The target was a HalOD1 output domain-containing protein from Halobacteriaceae archaeon GCM10025711.

Target sequence: MTESSDEGAVESSRETYTTHHDMSADDVSVSVVMAVAAVAGVDPSDLRERLSDVVDPDGLDTIFRPQEDGTSRTDGHVAFPFLGYEVTVFADGTITVTPTDETD

Starting minibinder sequence: SYYFNRLLKFLRKLGPVTEERARKAWNVFLAHSGGDPEKALEKAVRIFRFMARLVKNDPDMTDEEKMDYIIERGMDVVKILYPLQ

Backbone model:
Amino acid sequence: MTESSDEGAVESSRETYTTHHDMSADDVSVSVVMAVAAVAGVDPSDLRERLSDVVDPDGLDTIFRPQEDGTSRTDGHVAFPFLGYEVTVFADGTITVTPTDETD
Amino acid sequence: SYYFNRLLKFLRKLGPVTEERARKAWNVFLAHSGGDPEKALEKAVRIFRFMARLVKNDPDMTDEEKMDYIIERGMDVVKILYPLQ
């Protein structure tokens, strides 16, 4: 059971944050930005890197957009570094955010 | 004006918004879409709809508070996804 009551707790741990995006509803790139901002404990406006510097947001959205019959365009995943995290997006809508930088 | 009026109409389906505030949002999306109004409208509709779903069922927010969230967070996101060149 996932609880959402612990918004203010920021830890320098190696724990993976997992969230889910509905690939049939909207652009996954927005979910990625919102997920990383949440993990970093900041508003999106305070993010110091741009997603476009590490991955093409339009390309990311296109790869994961369902086909006309509702099935996935891909069976795989896309992984990239963003803001000191390793972000992985899976075709089923799973998004994982794992710290990879020890600069904190 | 055609694309702006479409954005204004879309936003007013989501909740209360002044033309002045919609114009501010439009200018941000236009700037962050390379000045292409069709791309700006497409991005704005997609991003604002996403934000609207985040607050749709929040019983602690008024309609005005929901629109503030939608517009402000949407502008923040377009700047991160599509920074100025």

All structures and outcomes described here were predicted by computation, and none was measured in an experiment.

## Variant 1: positions 46, 69 and 82

The binder's first edits were Arg46→Leu, Tyr69→Phe and Tyr82→Lys. Arg46, on helix 3, had formed a salt bridge with target Asp27. Tyr69, on helix 4, had grazed target Met34, and Tyr82, in the following loop, had hydrogen-bonded to target Asp58.

The combination was predicted to be harmful, and the starting design remained the reference for comparison. No reliable binding pose emerged, perhaps because two polar links to target aspartates were disturbed together.

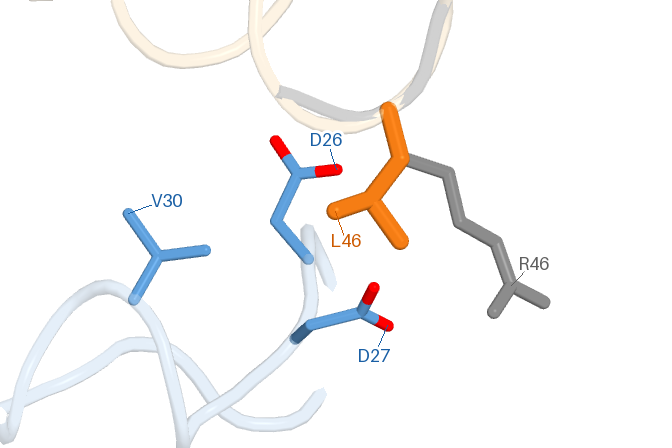
Arg46→Leu laid onto the earlier pose near target Asp26, Asp27 and Val30, with the old side chain gray, the new one orange and target residues blue. In every panel, a dashed line is a polar contact in that particular model; the text goes by what most predictions agree on, which may be fewer bonds.

## Variant 2: positions 46, 80 and 81

Arg46→Thr replaced the same salt-bridging arginine, alongside Ile80→Leu and Leu81→Glu on helix 4. Ile80 had rested against target Val33 and Leu47, and Leu81 against target Ser29, Val33 and Pro57.

By the score, this variant was inferior. Its placement was uncertain, but bringing a carboxylate to a largely nonpolar patch was a plausible cost.

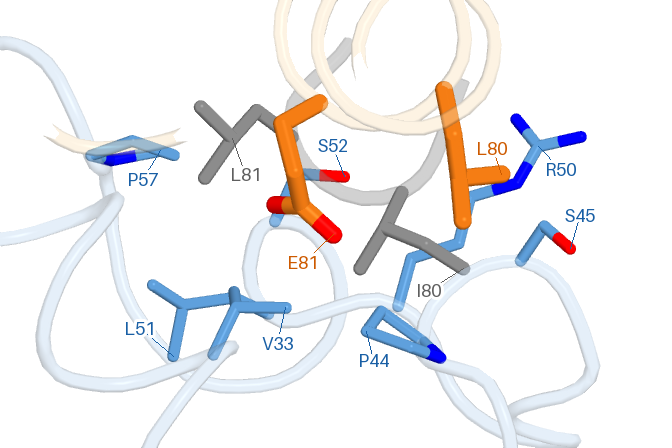
Ile80→Leu and Leu81→Glu near target Val33, Pro44, Leu51 and Pro57.

## Variant 3: positions 76 and 80

Asp76→Ser and Ile80→Ala shortened two side chains on helix 4. Asp76 had touched target Ser45, while Ile80 had met target Val33 and Leu47.

The pair was far superior by the score and became the reference. Ser76 hydrogen-bonded to target Asp43, and Ser76, Val77 and Ala80 all lay against target Pro44. Binder Met51 also reached target Met34, and binder Arg73 formed a salt bridge with Asp43. Removing a negative charge near Asp43 and bulk one turn away probably let the helix settle closer, although the two effects were not separated.

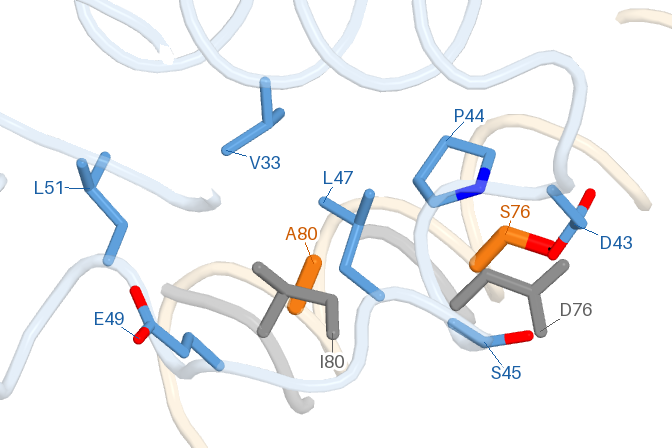
Ile80→Ala and Asp76→Ser near target Val33, Asp43, Pro44 and Ser45.

## Variant 4: positions 42, 51 and 53

Helix 3 received Glu42→Tyr, Met51→Phe and Arg53→Asn. Glu42 had lacked a steady partner, Met51 had contacted target Met34, and Arg53 had brushed target Ala25.

These edits were predicted to be helpful and were carried forward. Phe51 covered target Val30 as well as Met34, whereas Tyr42 only skimmed the target and Asn53 made no lasting contact. Binder Ala80 gained contact with target Val33 and a backbone hydrogen bond to target Leu51. The aromatic ring's broader hydrophobic coverage was a likely contributor.

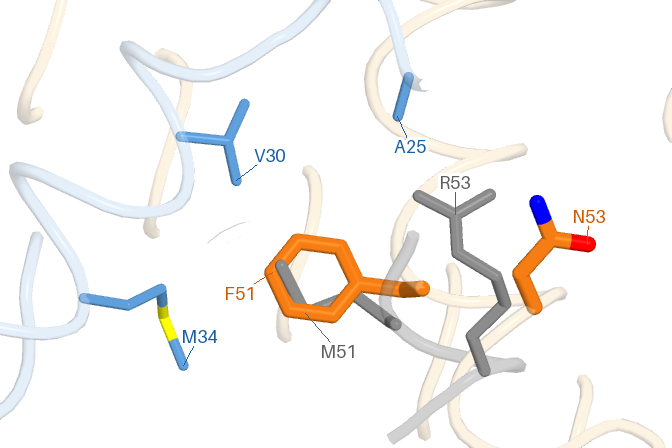
Met51→Phe and Arg53→Asn with target Ala25, Val30 and Met34.

## Variant 5: positions 46, 50 and 80

This variant combined Arg46→Lys, Phe50→Tyr and Ala80→Asp. In the reference, Arg46 paired with target Asp26, Phe50 lay on target Asp27 and Val30, and Ala80 sat against target Val33 and Pro44.

The result was far inferior by the score. The binder shifted: Lys46 paired with target Asp27, Tyr50 moved to target Met34 and Pro44, and Asp80 met target Arg50. Binder Phe51 and Ser76 lost earlier interactions. A charge at the snug, nonpolar site of Ala80 may have driven the rearrangement.

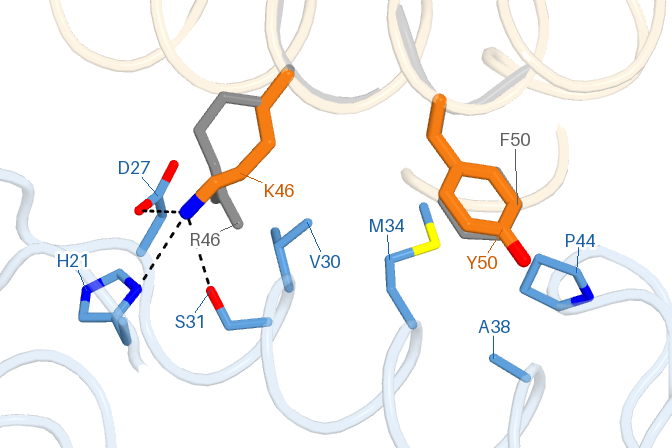
Arg46→Lys and Phe50→Tyr, with the old binder laid onto the new pose, near target Asp27, Val30, Met34 and Pro44.

## Variant 6: positions 76 and 77

Ser76→Ile and Val77→Ile enlarged adjacent residues. Ser76 had hydrogen-bonded to target Asp43, and Val77 had nestled among target Val30, Val33, Met34 and Pro44.

The change was predicted to be harmless but offered no clear gain, so the reference stood. Ile77 kept the same partners, and Ile76 lay against target Pro44 and Ser45. Added nonpolar surface may have offset the lost hydrogen bond and the reduced packing of binder Ala80.

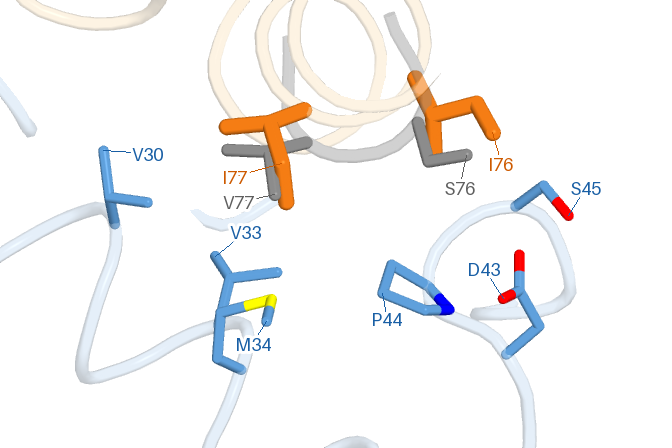
Val77→Ile and Ser76→Ile near target Val30, Val33, Met34, Asp43 and Pro44.

## Variant 7: positions 80 and 83

Ala80→Arg was paired with Pro83→Gln. The alanine had fitted against target Val33 and Pro44, and the loop proline had leaned on target Arg50.

Together they were predicted to be very harmful, and the complex could not be modelled with confidence. Arginine was probably too large for the alanine's space, though losing proline's rigidity may also have mattered.

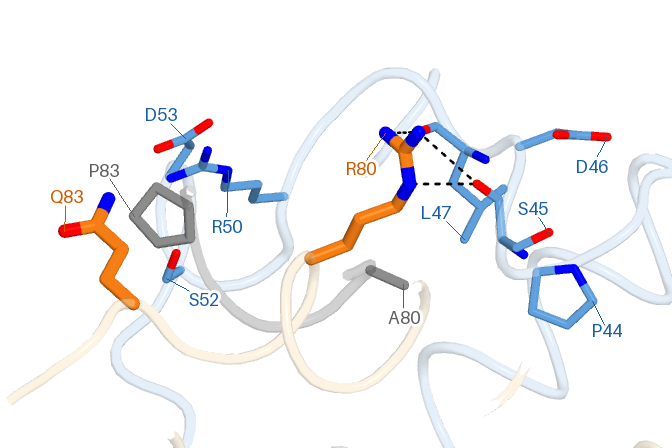
Ala80→Arg and Pro83→Gln near target Pro44, Leu47 and Arg50.

## Variant 8: positions 54 and 79

The edits were Leu54→Arg and Lys79→Ile. Leu54 had made no steady contact, while Lys79 had touched target Ser45.

Superior by the score, this variant became the reference. Ile79 still touched Ser45, and its backbone now hydrogen-bonded to target Arg50. Arg54 only grazed target Ser31 and Met34, while binder Val77 and Pro83 lost contact with target Pro44 and Arg50, respectively. Because the new bond involved the backbone, any benefit from isoleucine was probably indirect, through the positioning of the helix end.

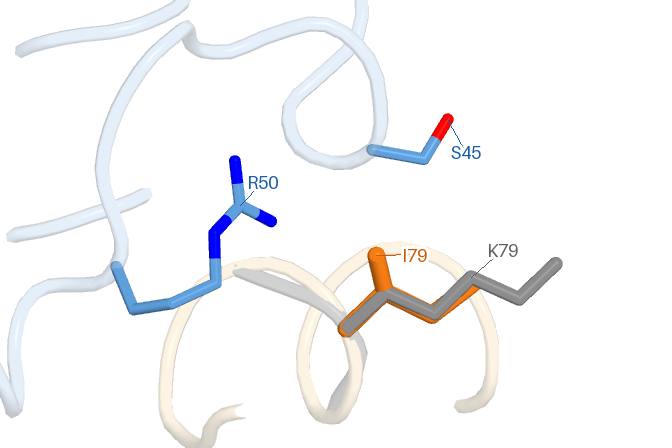
Lys79→Ile with target Ser45 and Arg50.

## Variant 9: positions 6, 51 and 76

Arg6→Glu, at a helix 1 position without steady target contact, accompanied Phe51→Leu and Ser76→Asp. Phe51 had spanned target Val30 and Met34, and Ser76 had bonded to target Asp43.

By the score, the variant was far inferior. Binder Leu51 retained only Met34. Asp76 gained a hydrogen bond to target Ser45 but sat close to Asp43, so charge repulsion and thinner hydrophobic coverage were both likely costs.

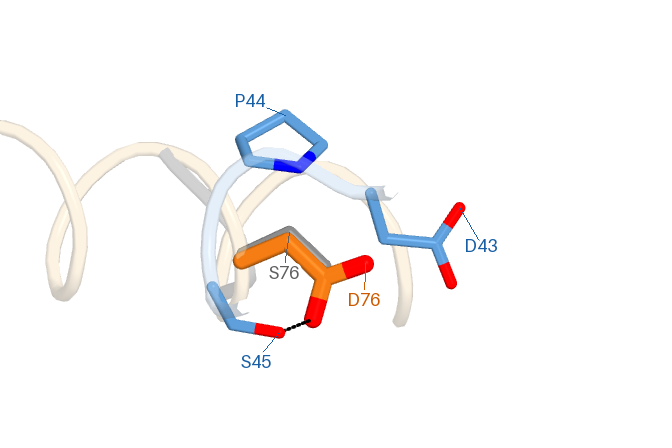
Ser76→Asp with target Asp43, Pro44 and Ser45.

## Variant 10: positions 79 and 82

Ile79→Val came with Tyr82→Glu. Ile79 had engaged target Ser45 and Arg50, while Tyr82 had rested on target Pro57 and Asp58, hydrogen-bonding to the latter.

The pair was predicted to be harmful. Val79 kept Ser45 but lost the backbone bond to Arg50, and Glu82 placed its negative charge beside Asp58. A new salt bridge from binder Lys43 to that aspartate apparently did not compensate.

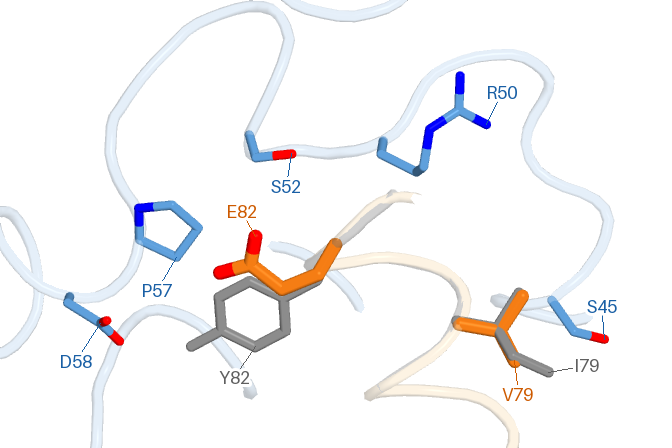
Tyr82→Glu and Ile79→Val near target Ser45, Arg50, Pro57 and Asp58.

## Variant 11: positions 54 and 80

Arg54→Tyr changed a residue lightly touching target Ser31 and Met34, and Ala80→Leu enlarged the one seated on target Val33 and Pro44.

This variant proved far inferior by the score and yielded no dependable pose. Leucine's hydrophobicity suited the neighborhood, so its size was the likelier problem at position 80, although Tyr54 could have shared the blame.

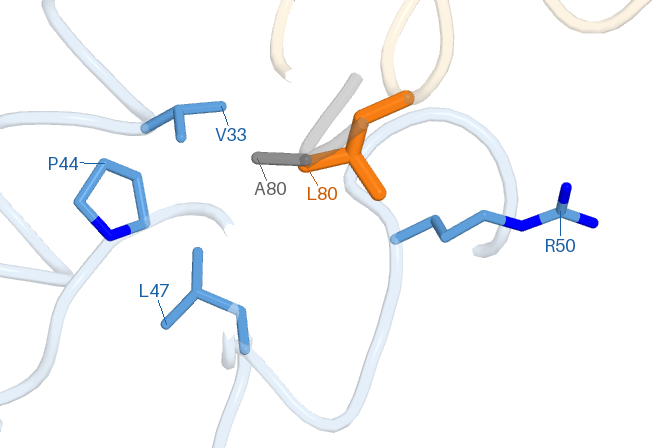
Ala80→Leu with target Val33, Pro44, Leu47 and Arg50.

## Variant 12: positions 46, 50 and 81

Arg46→Tyr, Phe50→Ala and Leu81→Gln were made together. Arg46 had paired with target Asp27, and Phe50 had covered target Asp26 and Val30. Leu81 had lain among target Ser29, Val33, Leu51 and Pro57, its backbone bonded to target Ser52.

The predicted harm was large, and the binder's position was left unresolved. Giving up a salt bridge and hydrophobic surface on both contacting helices probably removed too much support.

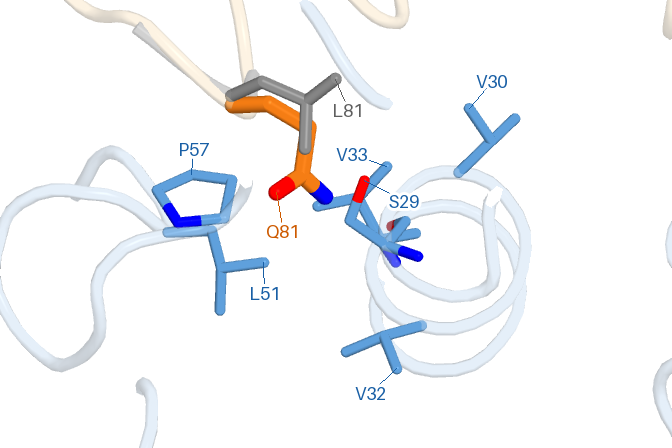
Leu81→Gln laid onto the earlier pose near target Ser29, Val33, Leu51 and Pro57.

## Variant 13: positions 47, 69 and 76

This variant carried Ile47→Tyr, Tyr69→Phe and Ser76→Asn. Ile47 had skimmed target Val30, Tyr69 had lacked a steady partner, and Ser76 had engaged target Asp43 and Pro44.

It was inferior to the reference by the score. Tyr47 pressed on Val30, Asn76 kept the Asp43 bond while trading Pro44 for target Ser45, and binder Arg46 gained salt bridges to target Asp58 and Asp61. Binder Phe50 and Tyr82 lost some packing. These mixed changes did not clearly explain the result.

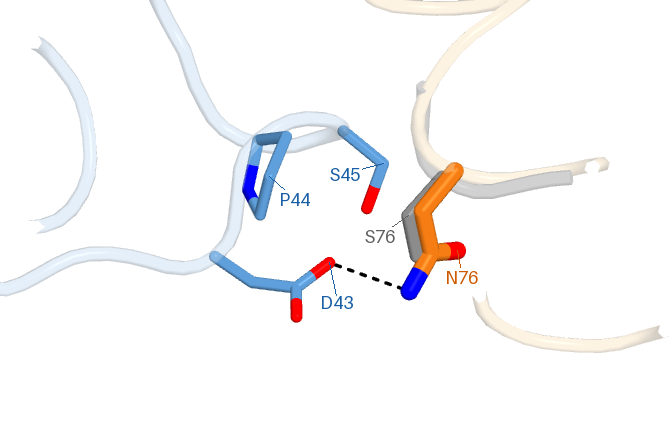
Ser76→Asn with target Asp43, Pro44 and Ser45.

## Variant 14: positions 46, 47 and 50

Arg46→Lys, Ile47→Val and Phe50→Leu altered one face of helix 3. Arg46 had bridged to target Asp27, Ile47 had brushed target Val30, and Phe50 had covered target Asp26 and Val30.

The set was predicted to be harmful. Lys46 preserved the salt bridge but approached the positive charge of target Arg65. Val47 remained marginal, and Leu50 reached only Val30. Repulsion and a smaller packing surface may both have contributed.

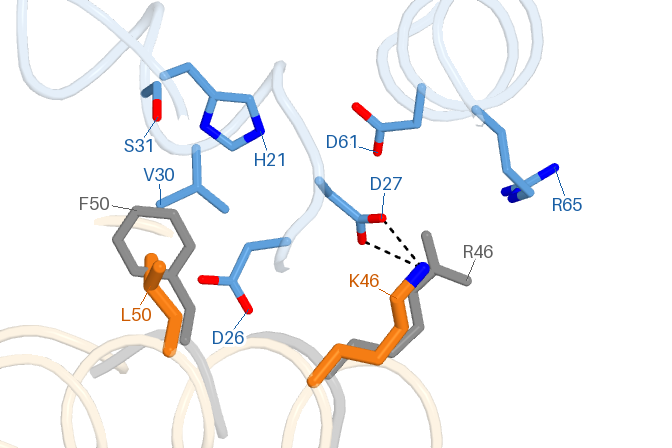
Phe50→Leu and Arg46→Lys near target Asp26, Asp27, Val30 and Arg65.

## Variant 15: positions 50, 73 and 80

Phe50→Ser, Arg73→Asp and Ala80→Phe were combined. Phe50 had contacted target Asp26 and Val30, Arg73 had grazed target Met34 and Asp43, and Ala80 had met target Val33 and Pro44.

By the score this design was far inferior, and no trustworthy pose was found. Crowding at position 80, lost packing at 50 and an acid near Asp43 were all possible causes.

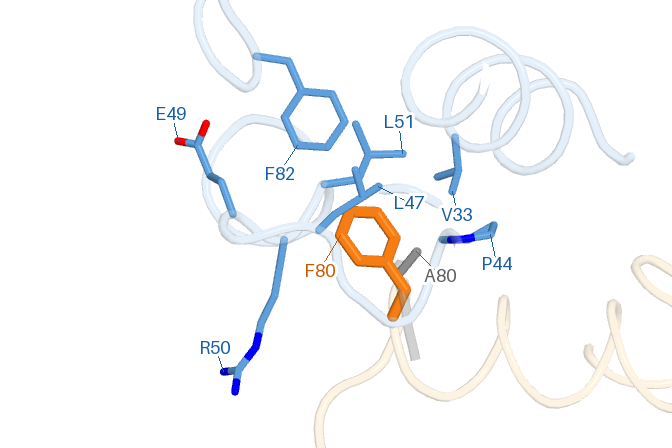
Ala80→Phe near target Val33, Pro44, Leu47 and Leu51.

## Variant 16: positions 51 and 81

Phe51→Ile replaced the ring on target Val30 and Met34. Leu81→Ser shortened the side chain lying among target Ser29, Val33, Leu51 and Pro57.

The edits were predicted to be strongly harmful. Ile51 made no steady contact, and Ser81 kept only its backbone bonds to target Ser52. Binder Val77 and Ala80 also lost target Val33. Those backbone bonds seemed insufficient without the surrounding hydrophobic packing.

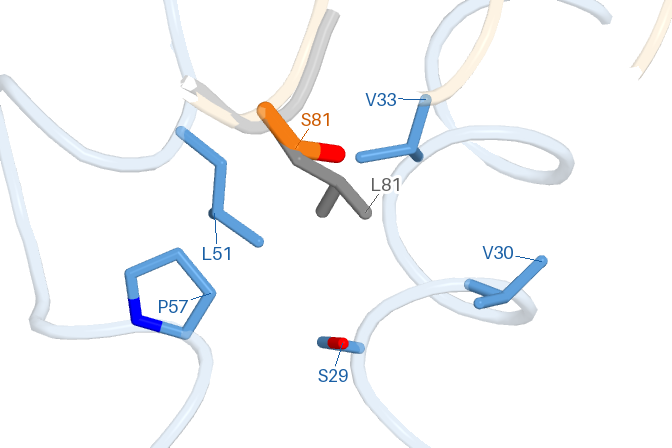
Leu81→Ser near target Ser29, Val33, Leu51 and Pro57.

## Variant 17: positions 54 and 76

Arg54→Tyr was joined by Ser76→Thr. Arg54 had lightly touched target Ser31 and Met34, while Ser76 had bonded to target Asp43 and touched target Pro44.

The variant came out far inferior by the score. Tyr54 found no steady partner, and Thr76 lay on target Pro44 and Ser45 without the hydrogen bond. Variant 6 had lost that bond harmlessly, so its absence was an incomplete explanation. Arg54's charge may have favored this acidic target even without close contact.

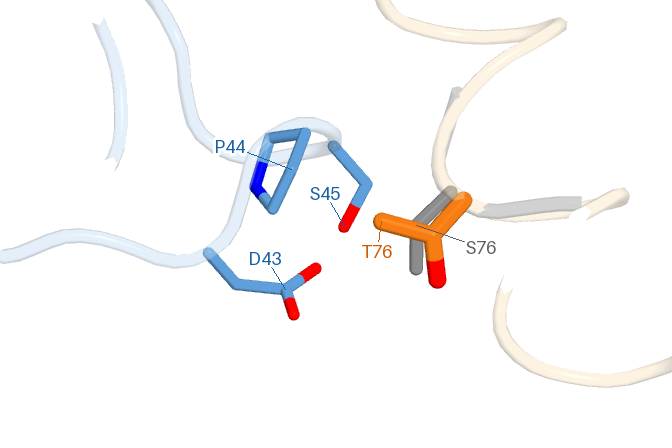
Ser76→Thr with target Asp43, Pro44 and Ser45.

## Variant 18: positions 73 and 81

The edits were Arg73→Gln and Leu81→Arg. Arg73 had just reached target Met34 and Asp43, whereas Leu81 had occupied the patch around target Val33, Leu51 and Pro57.

Their predicted effect was very harmful. Gln73 still grazed Met34. Arg81 kept the backbone bonds, hydrogen-bonded to target Ser29 and formed salt bridges with target Asp58 and Asp61, but lost Leu51. The new ion pairs probably failed to repay the cost of drawing a charged group out of water at a site suited to leucine.

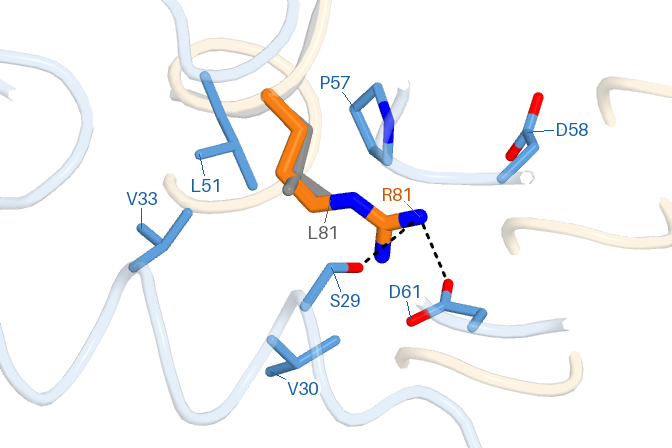
Leu81→Arg near target Ser29, Val33, Leu51, Asp58 and Asp61.

## Variant 19: positions 73, 77 and 80

Helix 4 received Arg73→Ile, Val77→Tyr and Ala80→Met. Arg73 had brushed target Met34 and Asp43, Val77 had fitted against target Val30, Val33 and Met34, and Ala80 against target Val33 and Pro44.

This combination was far inferior by the score and could not be placed reliably. Larger residues at 77 and 80 probably held the helix away from the target.

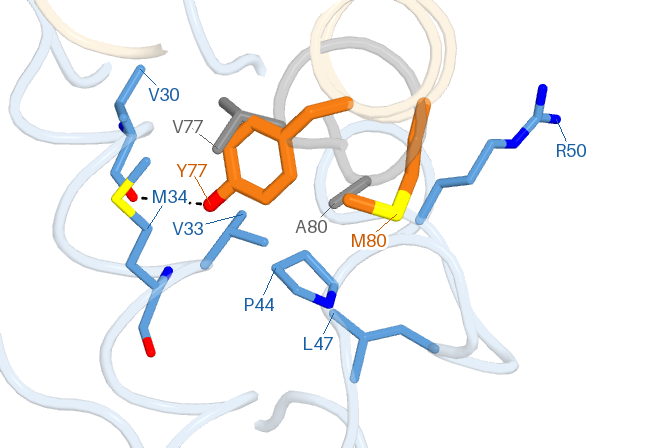
Ala80→Met and Val77→Tyr near target Val30, Val33, Met34 and Pro44.

## What the predictions favored

The best design was variant 8, far superior to the start by the score and with a confidently predicted interface. It carried Glu42→Tyr, Met51→Phe, Arg53→Asn, Leu54→Arg, Asp76→Ser, Lys79→Ile and Ile80→Ala.

Final sequence: SYYFNRLLKFLRKLGPVTEERARKAWNVFLAHSGGDPEKALYKAVRIFRFFANRVKNDPDMTDEEKMDYIIERGMSVVIALYPLQ

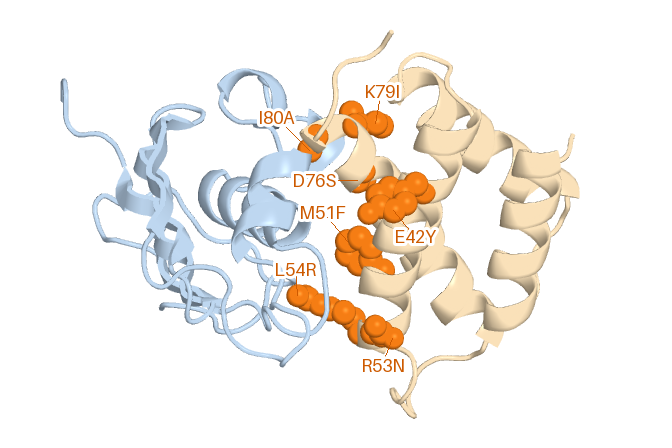
The whole final complex, with the target pale blue, the binder pale orange and side chains that differ from the start as orange spheres.

Because edits always came in groups, preferences at single positions remained inferences. The predictions favored a closely seated helix 4, with a small residue at binder position 80. Alanine there met target Val33 and Pro44 and bonded through its backbone to target Leu51, and every variant replacing it was far inferior. Position 81 favored leucine, which combined hydrophobic packing with backbone bonds to target Ser52. Position 77 accepted valine or isoleucine. On helix 3, phenylalanines at 50 and 51 were preferred for covering the surface around target Val30 and Met34.

Around this core, the predictions favored binder Arg46 opposite target Asp27, Tyr82 against target Pro57 and Asp58, Ile79 beside target Ser45, and possibly a positive charge at 54. Serine suited position 76 beside target Asp43, although isoleucine was tolerated alongside Ile77. The predictions disfavored acids at 76 and 82, bulk or charge at 80, polar or charged replacements at 81, and smaller side chains at 50 and 51. Extra salt bridges did not appear to substitute for a close hydrophobic fit.